# Fitting a nanobody to the toxin YoeB

## The two chains

The target was the endoribonuclease YoeB from Actinomycetes, the toxin half of a toxin–antitoxin pair. The binder was a nanobody, a single antibody domain that meets its target mainly through three loops, CDR1, CDR2 and CDR3. Residues are counted straight along each chain as shown, not by an antibody numbering scheme.

Target sequence: MSLRIVFTPHAWQEYDTWLRHDTKMARRISKLIIDVQRDPHGTGLGKPELLKGPLAGWSSRRINDEHRLIYRVRGDNLEIAACHGHYEDK

Starting binder sequence: QVQLQESGGGLVQAGGSLRLSCTVSGRPLSHYNLGWFRQAAGKGREFVAAMSGLSGYTYHTDSVKGRFTISKDSAKNTMYLQMNSLKPEDTAVYYCAHLLTFLGVTAPEFYSNWGQGTQVTVSS

A model of the two together, with the target as the first chain:
């Protein structure tokens, strides 16, 4: 069975904003989510990374140079925590 | 790397108002989540408020709710903190910083690229 896609309230607000103001970006995010859903731990689109520090336990994929998808798998859920902005690695 | 510059601090009487500014260099404000913290003498940094540059979503700590308003002006690449009904206990250095995600909106470790700070002093 496919993982259930679960947005945090803030991540949903980000996605909804993209839908209203930049549908090309919204489509890119949807494509990444589908790719993660198929192979959440693999080497799919957007250069998957395991995050460290305060975001330990979460993963990221690049939406573009400026924005990241932040997500994790818990049980049968693919949880989406962000689809806007990025952090700078140290 | 995002750079942030605070301004607008100063000395004000209790009950007065100030507006703080946080200007983002280089990239559009819409690329970032930003927040305000404050640090009173001898204390740690305390979360005040945060905002998504993309959506305008805001979150305020309970102690400033109703008195402080966070807003943005995308044309000036600037986030504002409007502080009304100021009290002596609002005296602090106010910092803006880049928020990684709203998962940790009140936690300083989720913020980076802290500004230099601007002093707010509220006299009784």
């Amino acid at each position: 069975m496919s993982l259930r896609i679960v947005f945090t309230p803030h991540a949903w607000q980000e996605y909804d904003t993209w839908l209203r103001h930049d549908t090309k970006m919204a489509r890119r995010i949807s494509k990444l989510i589908i790719d993660v859903q198929r192979d959440p731990h693999g080497t799919g689109l957007g250069k998957p990374e395991l995050l460290k520090g305060p975001l330990a336990g979460w993963s990221s994929r690049r939406i573009n140079d400026e924005h990241r998808l932040i997500y994790r798998v818990r049980g049968d859920n693919l949880e989406i925590a962000a689809c806007h902005g990025h952090y700078e690695d140290k | 790397q995002v750079q942030l510059q605070e301004s607008g601090g100063g000395l004000v009487q209790a009950g007065g108002s100030l507006r703080l500014s946080c200007t983002v260099s280089g990239r559009p404000l819409s690329h970032y989540n930003l927040g305000w913290f404050r640090q009173a003498a001898g204390k740690g940094r305390e979360f005040v408020a945060a905002m998504s540059g993309l959506s305008g979503y805001t979150y305020h700590t309970d102690s400033v709710k109703g008195r402080f308003t966070i807003s943005k002006d995308s044309a000036k690449n600037t986030m504002y903190l409007q502080m009304n009904s100021l009290k002596p206990e609002d005296t602090a250095v106010y910092y803006c910083a880049h928020l990684l995600t709203f998962l940790g909106v009140t936690a300083p470790e989720f913020y980076s690229n802290w500004g230099q700070g601007t002093q707010v002093t509220v006299s009784s």

Every structure and every binding outcome below was computed from modelled complexes of target and binder; none was measured.

## The site before any change

In the starting model, CDR2 lay along a helix of the target. The binder's Leu54 packed against the target's Glu14, Thr17 and Trp18, and also against His84 in a nearby loop. Beside it, the binder's Ser55 touched the target's Thr17, and Tyr57 covered His10 and Gln13. CDR1 sat near the target's Glu66, where the binder's Arg27 formed a salt bridge. CDR3 reached over to the target's Pro54, Leu55, Trp58, Ala81 and Tyr87. The site was therefore mixed: greasy patches, with polar and charged groups between them.

In each trial, substitutions were made on the working design, meaning the best version so far. A variant replaced it only if it was predicted to be better.

## CDR2 and CDR1 over the target's helix

Trial 1 paired Ser52Asp with Leu54Val, both in CDR2. Ser52 had only grazed the target's His10 and His84, while Leu54 had packed on Glu14, Thr17, Trp18 and His84. The double variant was predicted to grip the target far less firmly than the working design, which stayed as it was. The model no longer placed the binder with any confidence, so there were no new contacts to read. Valine is smaller than leucine and may have filled the spot less well, but the added charge of Asp52 could equally have been to blame.

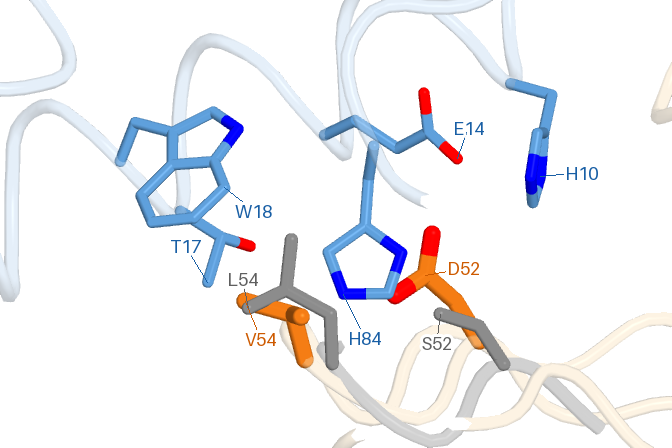
Ser52Asp and Leu54Val near the target's His10, Glu14, Thr17, Trp18 and His84, with old side chains in gray, new ones in orange and target residues in blue. Each close-up shows one of several predicted models, with close polar atoms joined by dashes; the description keeps to bonds found in a majority of the models.

Trial 2 made one substitution, Tyr57Trp, in CDR2. Tyr57 had packed on the target's His10 and Gln13. The change was not predicted to alter the binder's affinity, and the working design was kept. Trp57 held the same two neighbours and added a hydrogen bond to Gln13. One large aromatic had replaced another, which probably explains why so little changed.

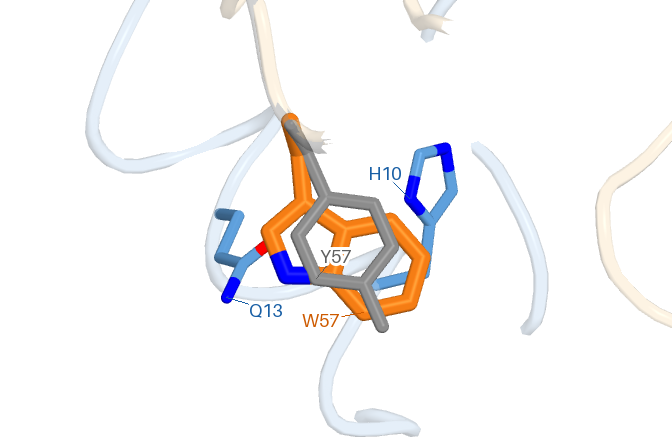
Tyr57Trp beside the target's His10 and Gln13.

Trial 3 tested Ser30Thr in CDR1. Ser30 had met the target through its backbone, which hydrogen-bonded to His84. The substitution had no predicted effect on binding, and serine stayed. Thr30 made the same backbone bond. Since that bond does not belong to the side chain, a small change there would be expected to matter little.

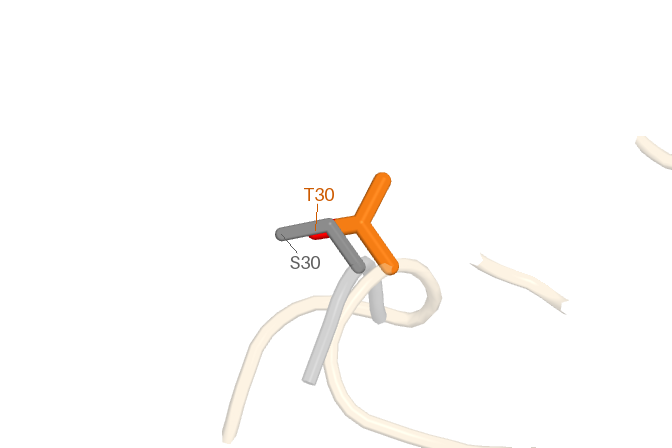
Ser30Thr in CDR1, with no target residue close enough to be drawn.

Trial 4 returned to position 54 with Leu54Gln alone. The leucine still had its packing against the target's Glu14, Thr17, Trp18 and His84. The interface was predicted to be much less stable, and the variant was dropped. Once again the model found no settled placement for the binder. Glutamine is polar where leucine is greasy, so it was probably a poor partner for a surface that includes Trp18.

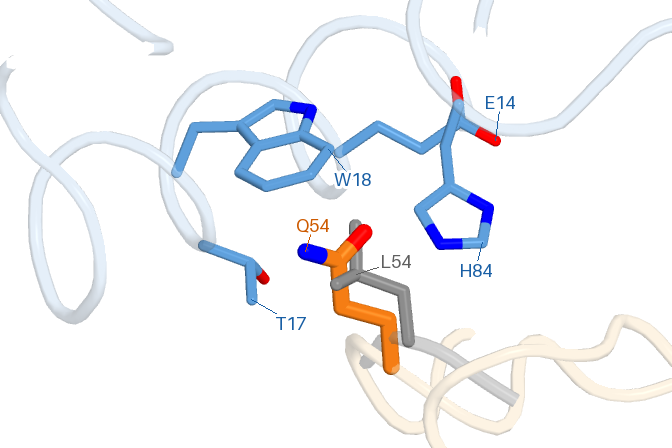
Leu54Gln near the target's Glu14, Thr17, Trp18 and His84.

Trial 5 joined Ser30Ile in CDR1 to Leu54Trp in CDR2. Ser30 had its backbone bond to the target's His84, and Leu54 its packing on the helix. The pair was predicted to grip the target more firmly, and both substitutions were carried forward. Trp54 kept all four of leucine's neighbours, while Ile30 only brushed His84. The binder also shifted in the model: Ser55 now reached Gln13 and Tyr57 reached Pro9, while His31 no longer packed on Glu66. The larger aromatic surface of tryptophan may have helped, but the two changes were not tested apart.

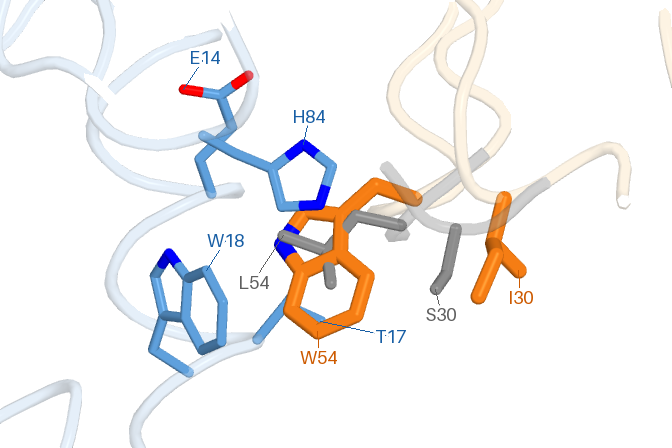
Ser30Ile and Leu54Trp near the target's Glu14, Thr17, Trp18 and His84.

Trial 6 combined Ile30Phe, Tyr57Phe and Leu100Ile, one in each loop. Ile30 had brushed the target's His84, Tyr57 had packed on Pro9, His10 and Gln13, and Leu100 had packed on Tyr87. Together the three were not predicted to change the affinity, and the working design stood. Every one of these contacts was preserved. All three swaps exchanged one largely greasy side chain for another, which fits the flat result.

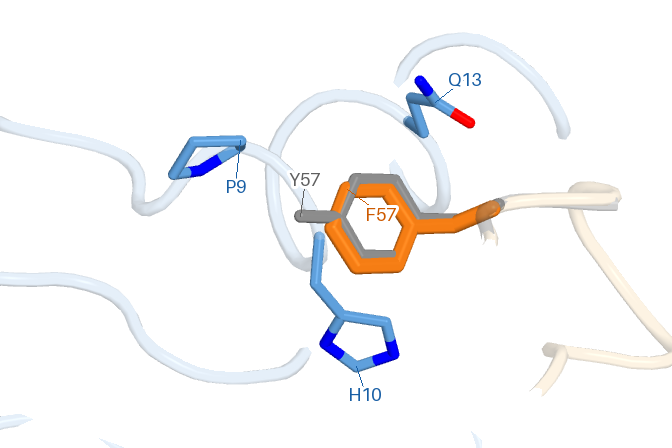
Tyr57Phe beside the target's Pro9, His10 and Gln13.

## CDR3 at the target's Pro54 and Leu55

Trial 7 made the single substitution Phe110Lys. Phe110 had packed on the target's Pro54 and Leu55. The change was predicted to weaken binding, and phenylalanine was kept. Lys110 still packed on Pro54 and its side chain gained a hydrogen bond to that residue's backbone, but it lost Leu55. The binder's Thr101 also came away from Leu55, and His31 lost a hydrogen bond to Glu66. A charged side chain is likely a poor match for a greasy leucine.

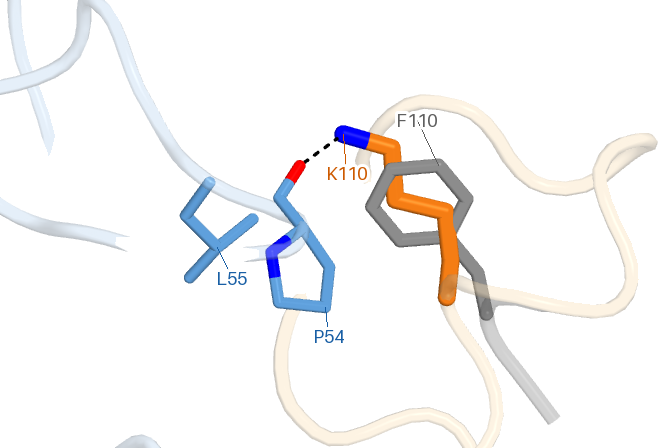
Phe110Lys beside the target's Pro54 and Leu55.

## The three loops together

Trial 8 changed one residue in each loop: Tyr32Lys, Ser55Thr and Leu100Gly. Tyr32 had made no steady contact. Ser55 had packed on the target's Gln13 and bonded to it through its backbone, and Leu100 had packed on Tyr87. The new interface was predicted to be more stable, so all three substitutions entered the working design. Lys32 formed a salt bridge with the target's Asp89, a natural pairing of opposite charges. Thr55 hydrogen-bonded to His10 and packed on His10, Gln13 and Glu14, and Gly100 made a backbone-to-backbone bond with His86. The binder shifted again, giving up the Arg27 salt bridge to Glu66 while Gln1 and His98 gained contacts with Lys90 and Asp89. No single change can be given the credit.

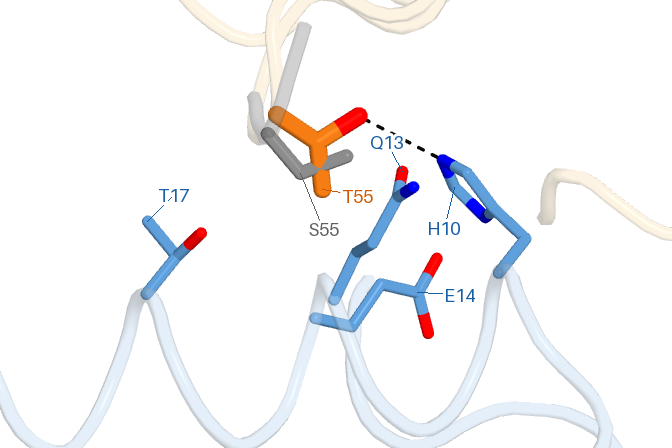
Ser55Thr near the target's His10, Gln13, Glu14 and Thr17.

Trial 9 paired Trp54Leu with Glu109Asp. By now the side chain of Trp54 also hydrogen-bonded to the backbone of the target's Glu14, besides packing on Glu14, Thr17, Trp18 and His84. Glu109 had packed on Pro54. The double variant was predicted to grip the target less firmly, and it was not kept. Leu54 held the same four neighbours but could not make tryptophan's hydrogen bond, and the shorter Asp109 merely skimmed Pro54 and Tyr87. Either loss could have contributed.

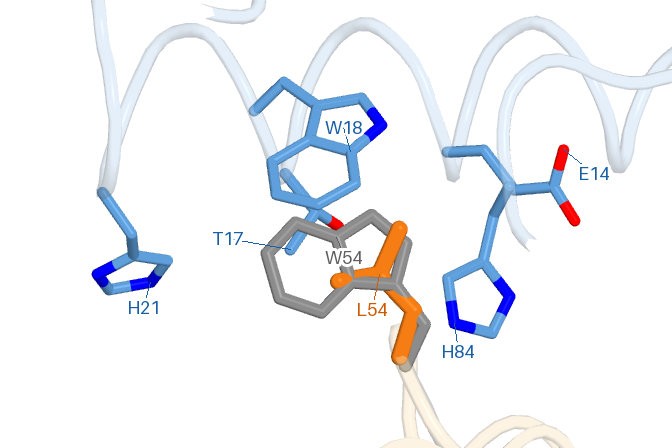
Trp54Leu near the target's Glu14, Thr17, Trp18, His21 and His84.

Trial 10 put Thr55Arg together with Tyr57Leu in CDR2. Thr55 had bonded to the target's His10 and packed on His10, Gln13 and Glu14, and Tyr57 had packed on His10. The pair was predicted to reduce affinity sharply, and the working design was unchanged. The model gave no dependable placement, so the contacts cannot explain the failure. Arginine is much larger than threonine and carries a charge, which may have been hard to accommodate.

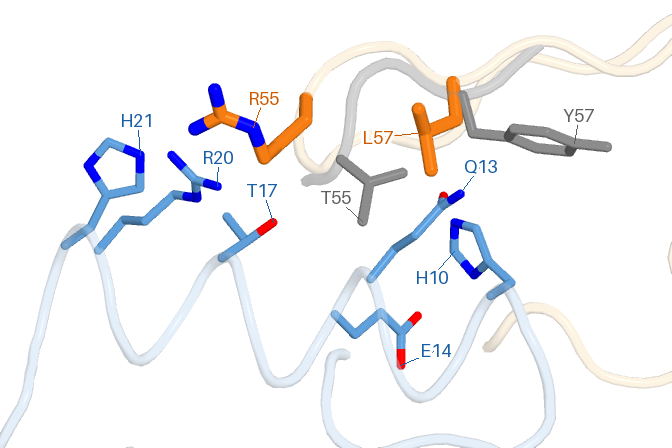
Thr55Arg and Tyr57Leu, laid onto the earlier design's pose, near the target's His10, Gln13, Glu14, Thr17, Arg20 and His21.

Trial 11 combined His31Leu in CDR1 with Trp54Ala in CDR2. His31 had barely met the target's His84, whereas Trp54 had its hydrogen bond and its four packing partners. The two together were predicted to weaken binding greatly, and neither was retained. Leu31 touched His84 as lightly as before, but Ala54 kept only His84 and lost the helix. Contacts from the binder's Gln1, His98 and Thr101 disappeared too. Alanine's small side chain probably left much of the helix uncovered.

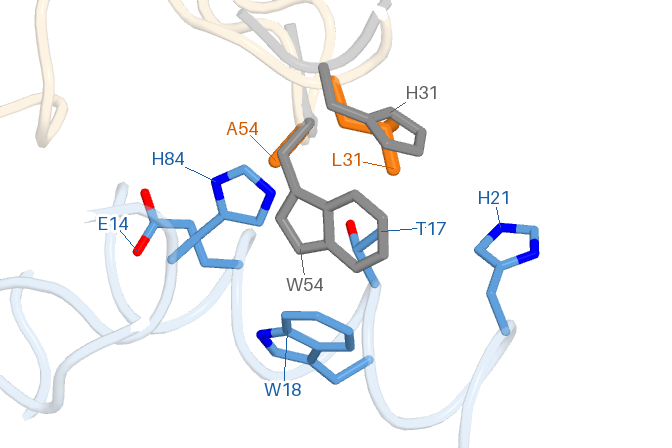
His31Leu and Trp54Ala near the target's Glu14, Thr17, Trp18, His21 and His84.

Trial 12 tested Trp54Ala again, now with Thr101Ile and Ser112Pro in CDR3. Trp54 had the same contacts as before, Thr101 had packed on the target's Ile70 and Tyr87, and Ser112 had only grazed Asp89 and Lys90. The interface was predicted to be far less stable, and the working design remained. Ile101 actually spread over more of the target, touching Arg68, Ile70, Gly85, His86 and Tyr87. Ala54, however, again kept only His84, and the Lys32 salt bridge to Asp89 was gone. Extra greasy contact in CDR3 evidently did not make up for the losses in the model.

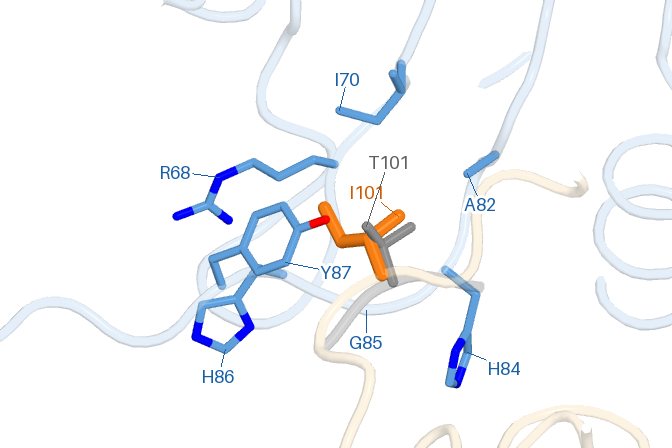
Thr101Ile near the target's Arg68, Ile70, Ala82, His84, Gly85, His86 and Tyr87.

Trial 13 joined Thr55Leu to His98Arg and Asn113Glu. Thr55 had its bond to the target's His10 and its packing nearby, His98 had packed on Asp89 and Lys90, and Asn113 had just reached Lys90. The triple variant was predicted to hold the target far less firmly, and it was set aside. Leu55 kept its packing and added Thr17, but its side chain cannot hydrogen-bond, so the link to His10 was lost. Arg98 and Glu113 made no steady contact. The contacts do not show which of the three did most harm.

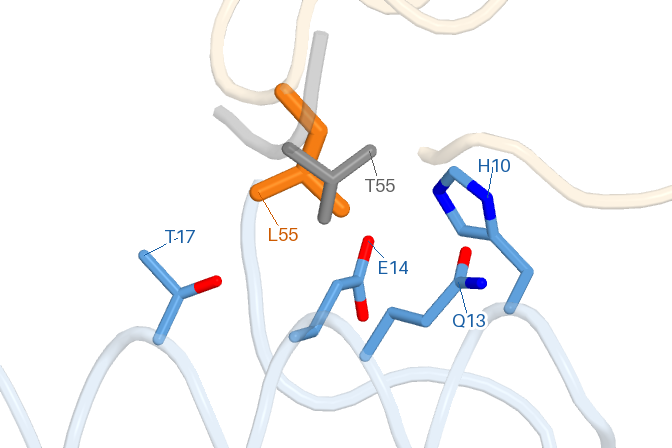
Thr55Leu near the target's His10, Gln13, Glu14 and Thr17.

Trial 14 paired Arg27Ile in CDR1 with Thr55His in CDR2. Arg27 had barely touched the target's Lys90, and Thr55 had the contacts just described. The predicted affinity fell steeply, and the working design was kept. His55 reproduced threonine's contacts in full, including the bond to His10, while Ile27 touched nothing steadily. Elsewhere, Lys32 lost its salt bridge to Asp89. Position 55's own contacts therefore do not account for the drop, and the cause remains open.

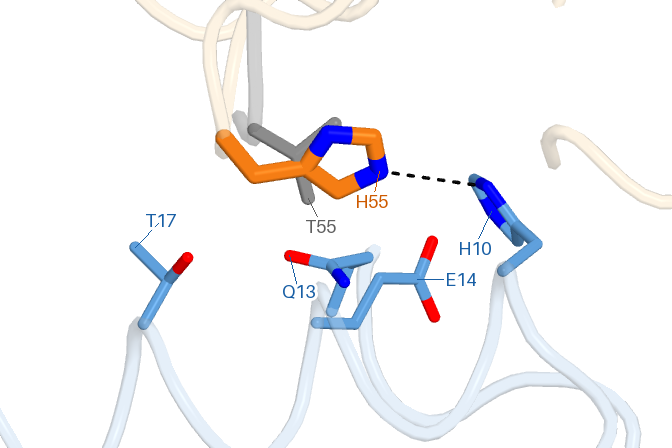
Thr55His near the target's His10, Gln13, Glu14 and Thr17.

Trial 15 brought together Trp54Leu, Thr101Ser and Phe110Tyr. Trp54 had packed on the helix and bonded to the backbone of the target's Glu14, Thr101 had packed on Ile70 and Tyr87, and Phe110 on Pro54 and Leu55. This combination was predicted to weaken binding by a wide margin, and none of it was adopted. Leu54 kept its packing but not the hydrogen bond. Ser101 gained a backbone bond to Tyr87 but left Ile70, and Tyr110 added a side-chain bond to the backbone of Pro54. The Lys32 salt bridge was lost as well. These gains and losses do not single out a culprit.

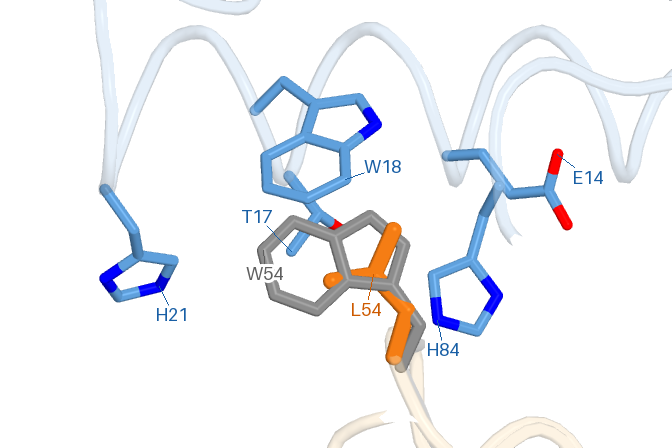
Trp54Leu near the target's Glu14, Thr17, Trp18, His21 and His84.

## CDR2 and CDR1 revisited

Trial 16 made Tyr57Leu on its own. Tyr57 had packed on the target's His10. The interface was predicted to be more stable, and leucine joined the working design. Leu57 packed on both His10 and Gln13, and the binder's neighbouring Tyr59 now packed on His10 and hydrogen-bonded to it. Leucine is smaller than tyrosine, which may have made room for Tyr59. Because this change helped alone, the collapse in Trial 10 most likely came from Thr55Arg.

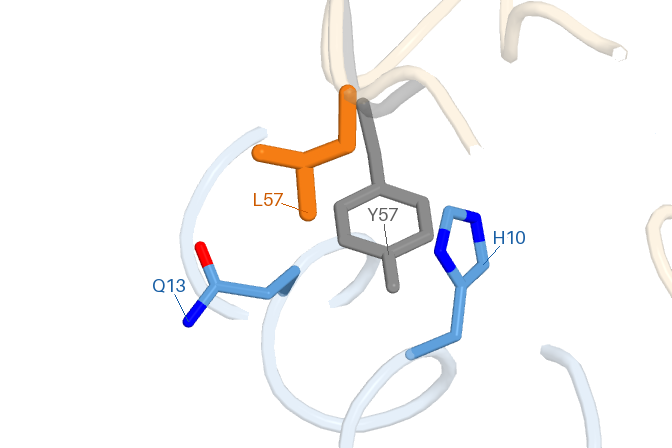
Tyr57Leu beside the target's His10 and Gln13.

Trial 17 tested Arg27Tyr in CDR1. In the current model, Arg27 formed a salt bridge with the target's Asp89, and its side chain hydrogen-bonded to the backbone of Lys90. The variant was predicted to grip the target less firmly, and arginine stayed. Tyr27 made no steady contact, and the binder's Gln1, Val2 and His98 lost theirs at Asp89 and Lys90. Tyrosine has no positive charge to pair with Asp89, which probably accounts for much of the loss.

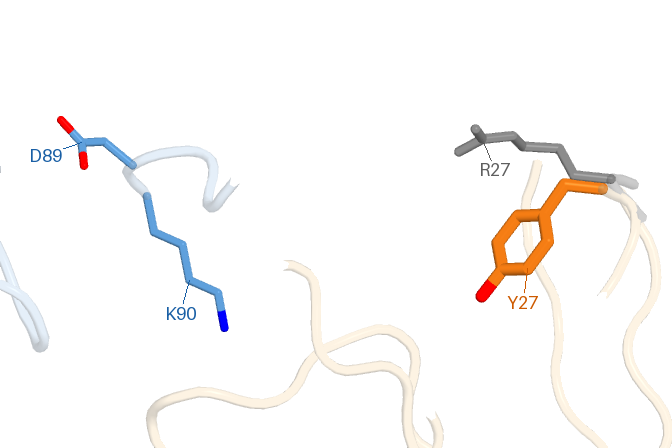
Arg27Tyr near the target's Asp89 and Lys90.

Trial 18 placed Trp54Gln in CDR2. Trp54 still packed on the target's Glu14, Thr17, Trp18 and His84 and bonded to the backbone of Glu14. The substitution was predicted to lower affinity severely, and it was rejected. Gln54 kept Glu14, Thr17 and His84 but lost both Trp18 and the hydrogen bond. A polar, non-aromatic side chain was again probably a weak substitute against Trp18.

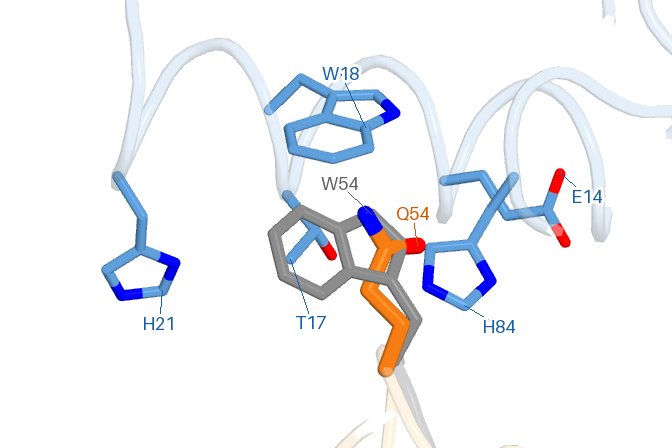
Trp54Gln near the target's Glu14, Thr17, Trp18, His21 and His84.

## The final design

The overall best was the working design left by Trial 16. It differed from the start by Ser30Ile, Tyr32Lys, Leu54Trp, Ser55Thr, Tyr57Leu and Leu100Gly, and was predicted to bind far better than the starting nanobody.

Final binder sequence: QVQLQESGGGLVQAGGSLRLSCTVSGRPLIHKNLGWFRQAAGKGREFVAAMSGWTGLTYHTDSVKGRFTISKDSAKNTMYLQMNSLKPEDTAVYYCAHLGTFLGVTAPEFYSNWGQGTQVTVSS

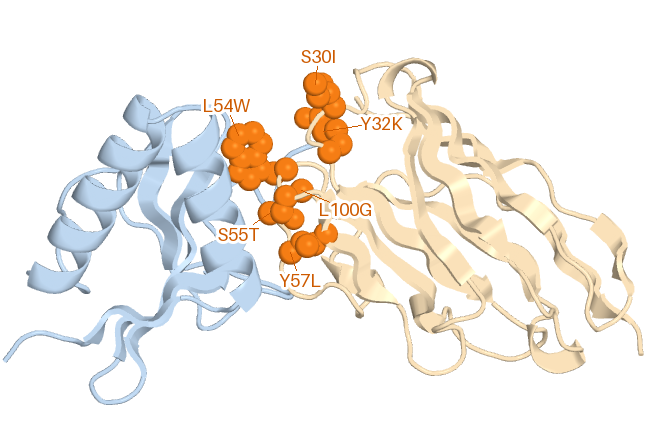
The whole final complex, with the target in pale blue, the binder in pale orange and the side chains that differ from the start as orange spheres.

## What this target wants from a binder

The predictions favored a large aromatic at binder position 54, set against the target's Glu14, Thr17, Trp18 and His84. Tryptophan did best there. Glutamine failed badly on its own in two different versions of the design, while valine, alanine and a return to leucine appeared only in losing combinations.

Next to it, position 57 favored a greasy side chain over the target's His10 and Gln13. Leucine was the one clear gain; tryptophan alone, and phenylalanine in a group, merely matched tyrosine in earlier versions. At position 55, threonine arrived with a winning group, and arginine is the replacement most clearly to avoid. Leucine and histidine also lost there, but always in company.

Near the target's Asp89, the predictions favored positive charge. Replacing Arg27 with tyrosine cost binding, and Lys32 formed a salt bridge there, though its own share of the gain was never isolated. At the target's Pro54 and Leu55, Phe110 was best left greasy and aromatic, since lysine did worse.

Position 30 seemed tolerant, and Gly100 came only as part of a successful group, so its value is uncertain. The broader lesson is to protect the contacts with the helix and Asp89 first: in these models, new contacts elsewhere did not make up for losing them.